Edits to a minibinder against a YCII-related domain-containing protein from Bacteroidota

Target sequence: MKKIMTLSILLLSFLTINTFAQETKKLTDGEMKTYYLVLLKKGNNRSQDSVTAMQIQTGHMAHINKMAADGKLNIAGPCLDDSDLRGIFILNVTSLEEAKALTEADPAVKAGRLIMEVHPWMSQKGASLK

Starting binder sequence: PTNQEKWSFIWAVQNGPMDLGYMKLISKYLKKIGMTVDEAFDLIKKLATESLYQKFKKALLKYLEKARKENQ

Predicted complex (target, then binder):
Amino acid sequence: MKKIMTLSILLLSFLTINTFAQETKKLTDGEMKTYYLVLLKKGNNRSQDSVTAMQIQTGHMAHINKMAADGKLNIAGPCLDDSDLRGIFILNVTSLEEAKALTEADPAVKAGRLIMEVHPWMSQKGASLK
Amino acid sequence: PTNQEKWSFIWAVQNGPMDLGYMKLISKYLKKIGMTVDEAFDLIKKLATESLYQKFKKALLKYLEKARKENQ
């Protein structure tokens, strides 16, 4: 009887510790890091012919893949509404200057199909989407 | 089709022009990746707003009708 009660107390204490730790976890408990939020917006020159527009789109995708392979792009995705905001990037780079240089190198920006706005953006280091 | 092929399709639709020439290129890509027109409509309808879906649907159907007439 005494050994059974002692084991039950240890099990209950173990459960409460796990529950308490789970309940106190906050988004902001992690180390904070500056990333760069890029807003991809419709540009001023979207009149390219079909072949040219597809070539620009292919180059845009290649640029995205290159940034990801270099560890400089954490998140990318198209907006799927019918608005002027076409998508976002979250860049993992060390300066606003580097972030802007990467966006200016994008074939879609060079061609005027997209404009990219770059904003320093703070979040938890290592943050991911579920 | 692979997730990468689906993503490339979706991104090309949302950022590209809705004209006949571009829809011809989209149609060619769908055949390359083994996605039917109905599957393409279903994917965009599931993921996009109604406005974007209807624009894409109208544009692709317009091209497909033109292509059907040219093959008669």

All structures and binding outcomes here were computed, and none was measured in an experiment.

Candidate 1 changed Y to I at position 22 and K to G at position 55. Y22 had rested on target S50, A53 and M54, and K55 had formed a salt bridge with target D82. With both edits introduced, the predicted verdict was a large impairment. No reliable bound arrangement emerged, so the loss could not be traced to either edit.

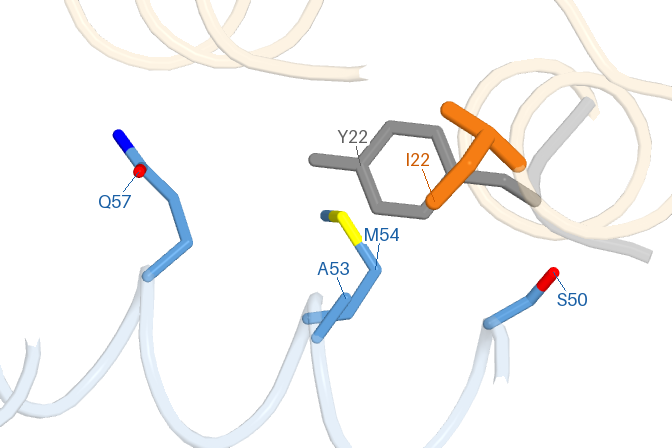
Y to I at position 22 near target S50, A53 and M54, with the old side chain gray, the new one orange and target residues blue. In every panel, a dashed line is a polar contact in that particular model; only those that persist from model to model count as bonds in the text.

Candidate 2 changed W to F at position 7, in the first helix, where the tryptophan had only grazed target A76, G77 and P78. All told, this variant was predicted to bind more strongly, and it became the parent sequence. F7 settled against target M61, G77 and P78, while binder W11 gained contact with target F89. The smaller ring probably fitted this largely nonpolar surface better.

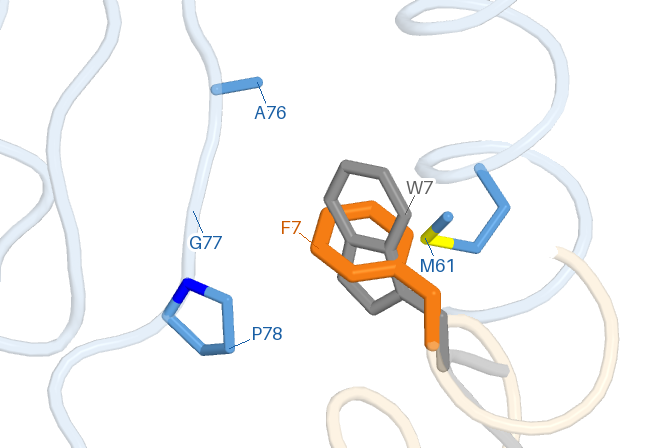
W to F at position 7, with target M61, A76, G77 and P78.

Candidate 3 altered the binder by L to E at position 52, which had leaned on target L80. Its modelled grip was thereby greatly loosened. E52 lay near target D82, and binder I10 and Q14 also lost contact with L80. Repulsion between the acids, together with lost hydrophobic contact, was the likely cause.

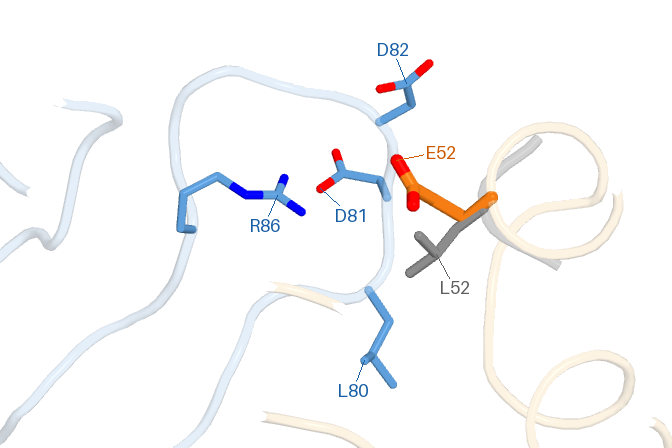
L to E at position 52, with target L80, D81 and D82.

Candidate 4 changed F to L at position 7 and Q to Y at position 14. F7 had covered target M61, G77 and P78, and Q14 had hydrogen-bonded to the backbone of target C79 and R86. When the binder took on both, its predicted engagement was severely impaired. L7 kept only P78, and Y14 lacked the glutamine's side-chain hydrogen bonds. Either loss could have mattered.

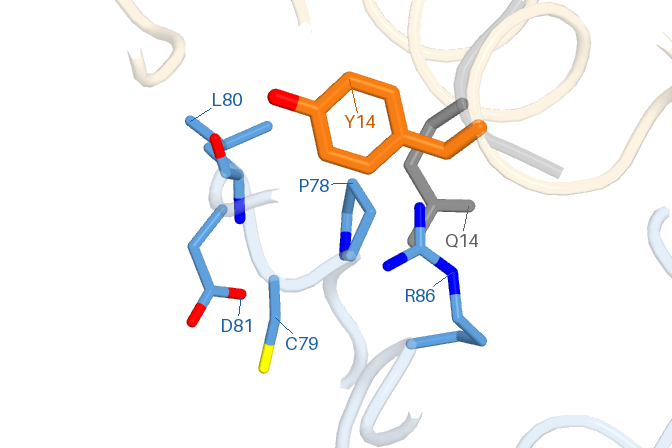
Q to Y at position 14, with target P78, C79, L80 and R86.

Candidate 5 changed P to E at position 17 and L to F at position 52, residues that had touched target A53 and L80 respectively. On assessment it outperformed the parent sequence in predicted binding, and both edits were carried forward. From its loop, E17 formed salt bridges with target R46 and R113, while F52 stayed on L80. Charge pairing was a plausible source of the gain, though neither edit was tested alone.

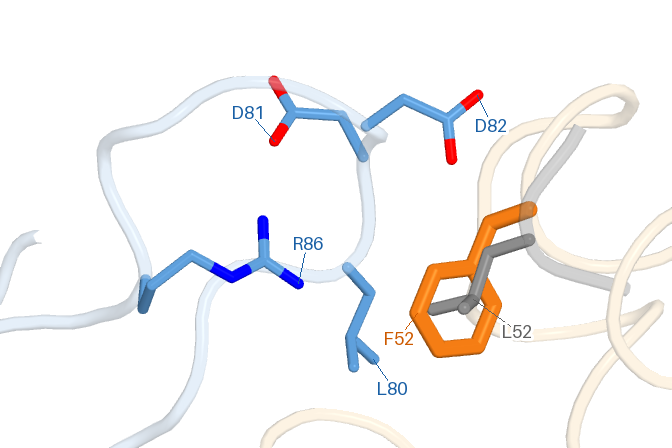
L to F at position 52, with target L80, D81 and D82.

Candidate 6 changed Y to H at position 22 and L to V at position 47. Y22 had lain across target S50, A53 and M54, and L47 had brushed target L80. The computed verdict was a large impairment. V47 made closer contact with L80, but H22 hardly reached the target, and binder D19 lost its hydrogen bond to target S50. The smaller, more polar ring may have covered that helix poorly, although the edits were not separated.

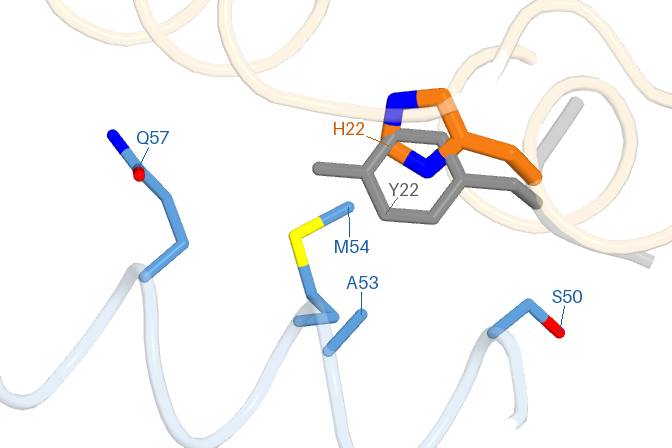
Y to H at position 22, with target S50, A53 and M54.

Candidate 7 changed K to S at position 55, where the lysine had paired with target D82. Overall, the variant was predicted to bind about as well as the parent sequence, which was retained. S55 made no lasting target contact, so the salt bridge appeared dispensable. This also cast suspicion on position 22 in candidate 1.

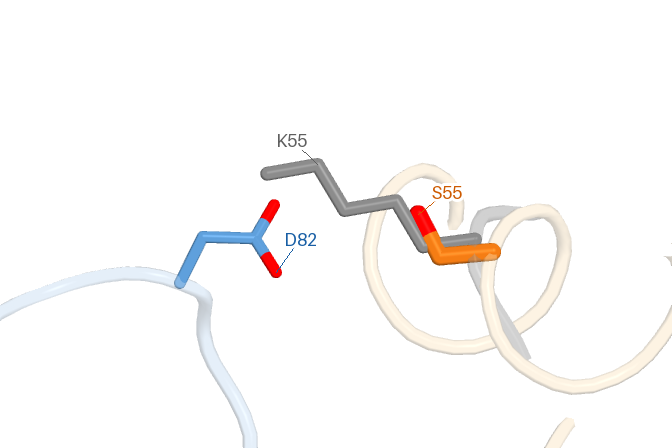
K to S at position 55, with target D82.

Candidate 8 altered the binder by A to L at position 48, a loop residue set against target L80. Its predicted hold became much looser. L48 still met L80, but binder I10 and Q14 no longer did. The added bulk probably crowded a spot that several binder residues shared.

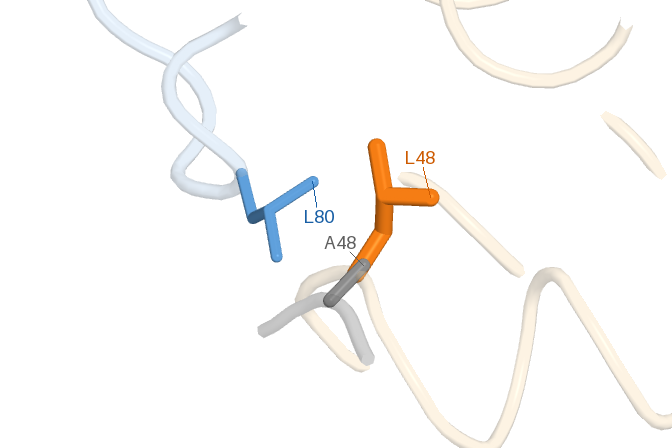
A to L at position 48, with target L80.

Candidate 9 changed G to W at position 16, in the loop after the first helix, where glycine had skimmed target R46 and R113. With this edit, modelled engagement was greatly impaired. W16 only brushed target R86, and binder N15 lost its backbone hydrogen bond to target R46 while gaining side-chain bonds. The loop may have needed a backbone shape that glycine adopts easily.

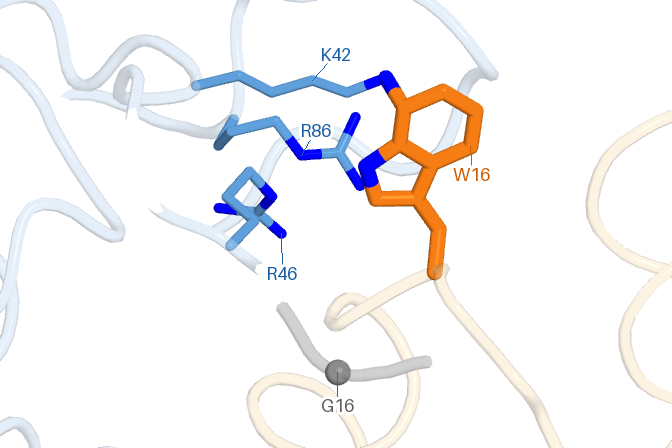
G to W at position 16, with the old binder laid onto the new pose near target K42, R46 and R86.

Candidate 10 changed N to M at position 15 and Y to A at position 22. The N15 side chain had hydrogen-bonded to target Q57 and touched L114, and Y22 had covered target S50, A53 and M54. In the prediction, this binder underperformed the parent sequence. M15 kept the backbone bonds to target R46 and R113 but lost the bond to Q57, and A22 scarcely reached S50. The missing ring was a likely contributor, though its effect was not isolated.

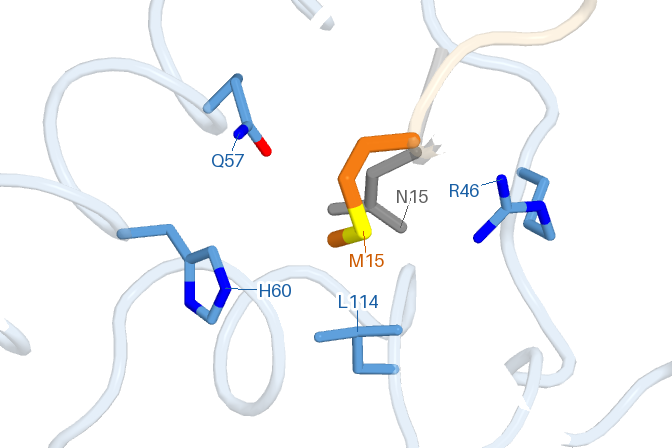
N to M at position 15, with target R46, Q57 and L114.

Candidate 11 changed T to V at position 49, which had touched target D81 and shared a backbone hydrogen bond with target L80. The predicted verdict was essentially no change, and the edit was not kept. V49 preserved both interactions, presumably because it matched threonine in shape and the bond did not require a hydroxyl.

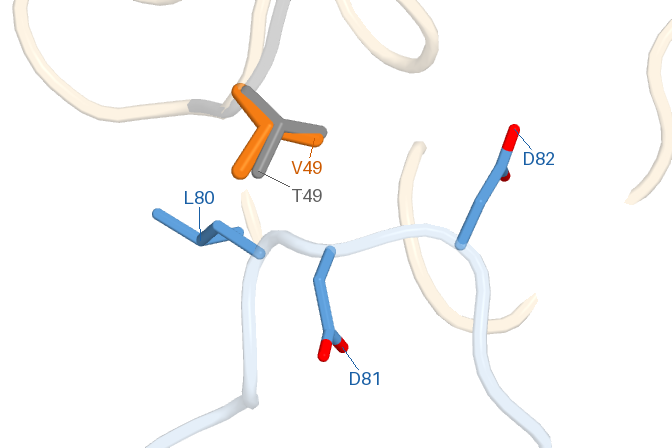
T to V at position 49, with target L80, D81 and D82.

Candidate 12 changed W to F at position 11 and K to Y at position 55. W11 had nestled among target M61, I64, A76, G77, P78 and F89, and K55 had paired with target D82. All told, the variant was predicted to bind far more weakly. F11 lost A76, G77 and F89, and Y55 found no stable partner. Since serine had been tolerated at position 55, the smaller ring at 11 was the likelier cause.

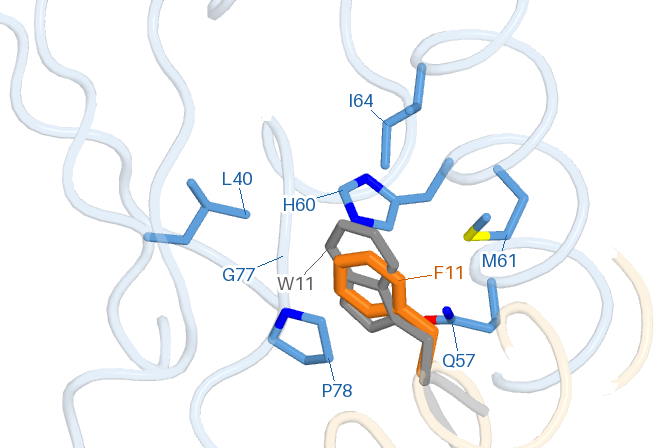
W to F at position 11, with target M61, I64, G77 and P78.

Candidate 13 altered the binder by I to Y at position 26, which had made light contact with target M54. Its computed grip was sharply loosened. Y26 pressed on M54, but binder E17 lost its salt bridge to target R113, and binder D19 its hydrogen bond to target S50. The large ring may have shifted the second helix and the preceding loop.

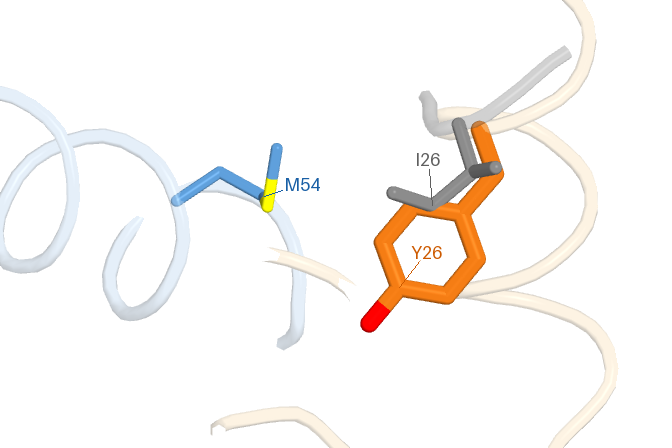
I to Y at position 26, with target M54.

Candidate 14 changed N to E at position 15. The asparagine had bonded to target Q57 through its side chain and to target R46 and R113 through its backbone. When the binder took on this edit, its predicted engagement was enhanced, and it became the parent sequence. E15 gave up the Q57 hydrogen bond, kept the backbone bonds and added salt bridges to both arginines. Another acid near binder E17 apparently suited this positive patch.

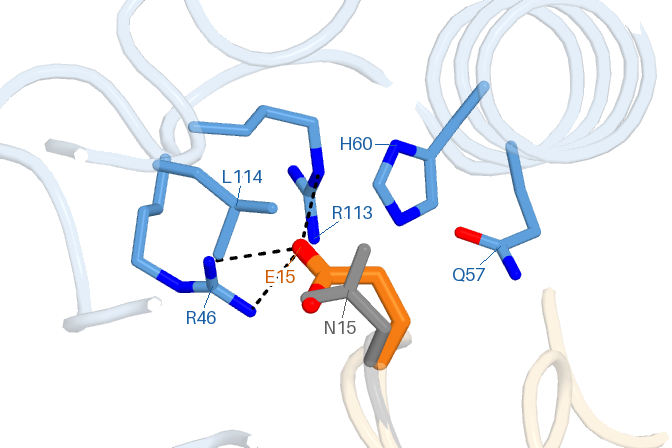
N to E at position 15, with target R46, Q57 and R113.

Candidate 15 changed L to Y at position 47, which had only grazed target L80. On assessment its predicted binding resembled that of the parent sequence, which stayed in place. Y47 was just as peripheral, which probably explained the tolerance.

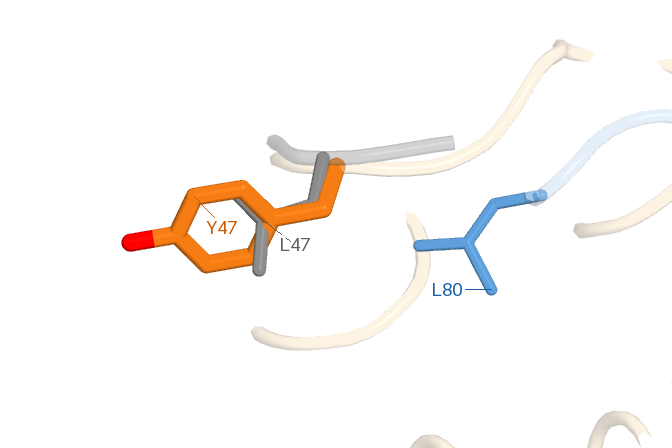
L to Y at position 47, with target L80.

Candidate 16 changed A to L at position 48 again, now alongside E15, with the alanine still lying against target L80 beforehand. The modelled verdict was a large impairment. L48 touched L80, binder I10 and Q14 again lost it, and binder E15 traded its salt bridge with target R113 for one with R86. The repeat supported crowding as the explanation.

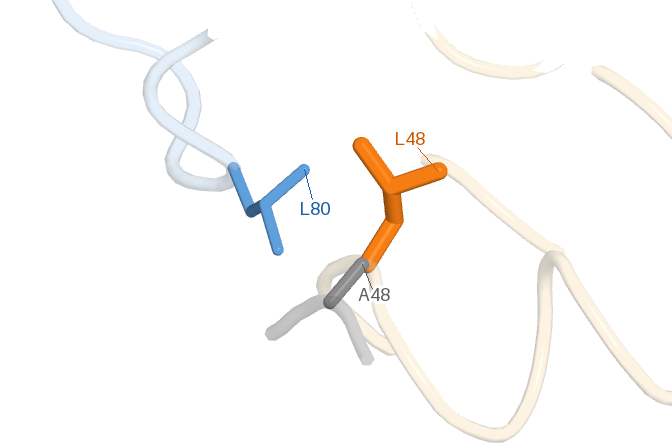
A to L at position 48, with target L80.

Candidate 17 changed L to M at position 25, which had rested on target S50, V51 and M54. Overall, the variant was predicted to bind much as before, and it was not carried forward. M25 covered the same residues, so a similar hydrophobic side chain seemed sufficient, even though binder D19 lost its bond to S50.

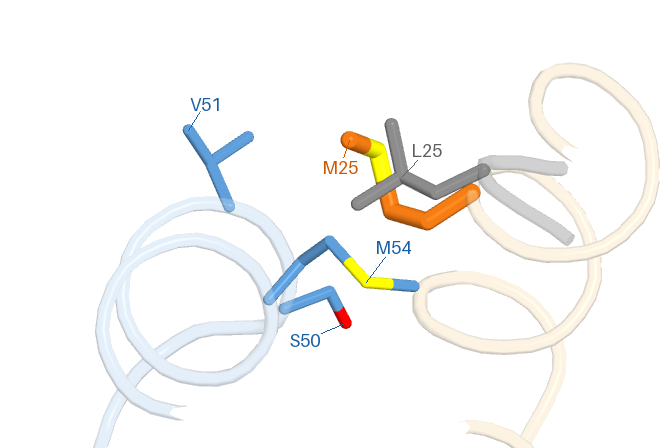
L to M at position 25, with target S50, V51 and M54.

The best design was candidate 14, carrying W to F at position 7, N to E at position 15, P to E at position 17 and L to F at position 52. It was predicted to bind far better than the starting binder, with a confidently modelled interface.

Final sequence: PTNQEKFSFIWAVQEGEMDLGYMKLISKYLKKIGMTVDEAFDLIKKLATESFYQKFKKALLKYLEKARKENQ

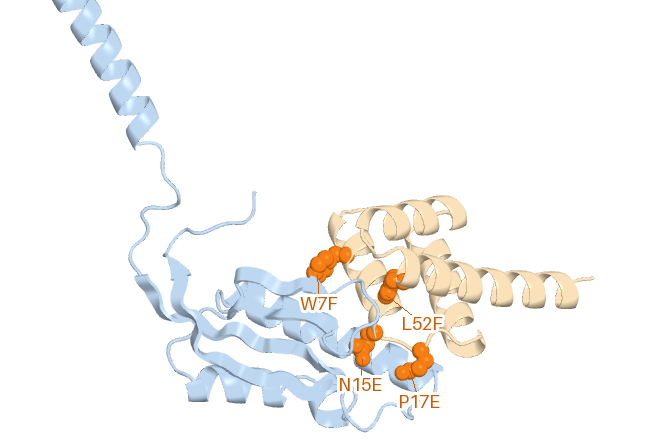
The whole final complex, with the target pale blue, the binder pale orange and side chains that differ from the start as orange spheres.

The predictions favored a binder whose first helix laid aromatic rings on the target surface around M61, G77 and P78. Phenylalanine did better than tryptophan at binder position 7, whereas position 11 appeared to need tryptophan's reach. They also favored glutamine at 14 for bonding to the target backbone and tyrosine at 22 against target S50 and M54, although the evidence for 11, 14 and 22 came from paired edits. Target R46 and R113 were best met by glutamate at binder position 15 and probably at 17.

Around target L80, the predictions favored a close nonpolar fit from binder I10, a small A48 and a hydrophobic residue such as phenylalanine at 52, with a backbone hydrogen bond from position 49. Binder positions 25, 47, 49 and 55 each tolerated a substitution without gain. The edits to avoid were an acid at 52 beside target D82 and bulky side chains at 16, 26 or 48.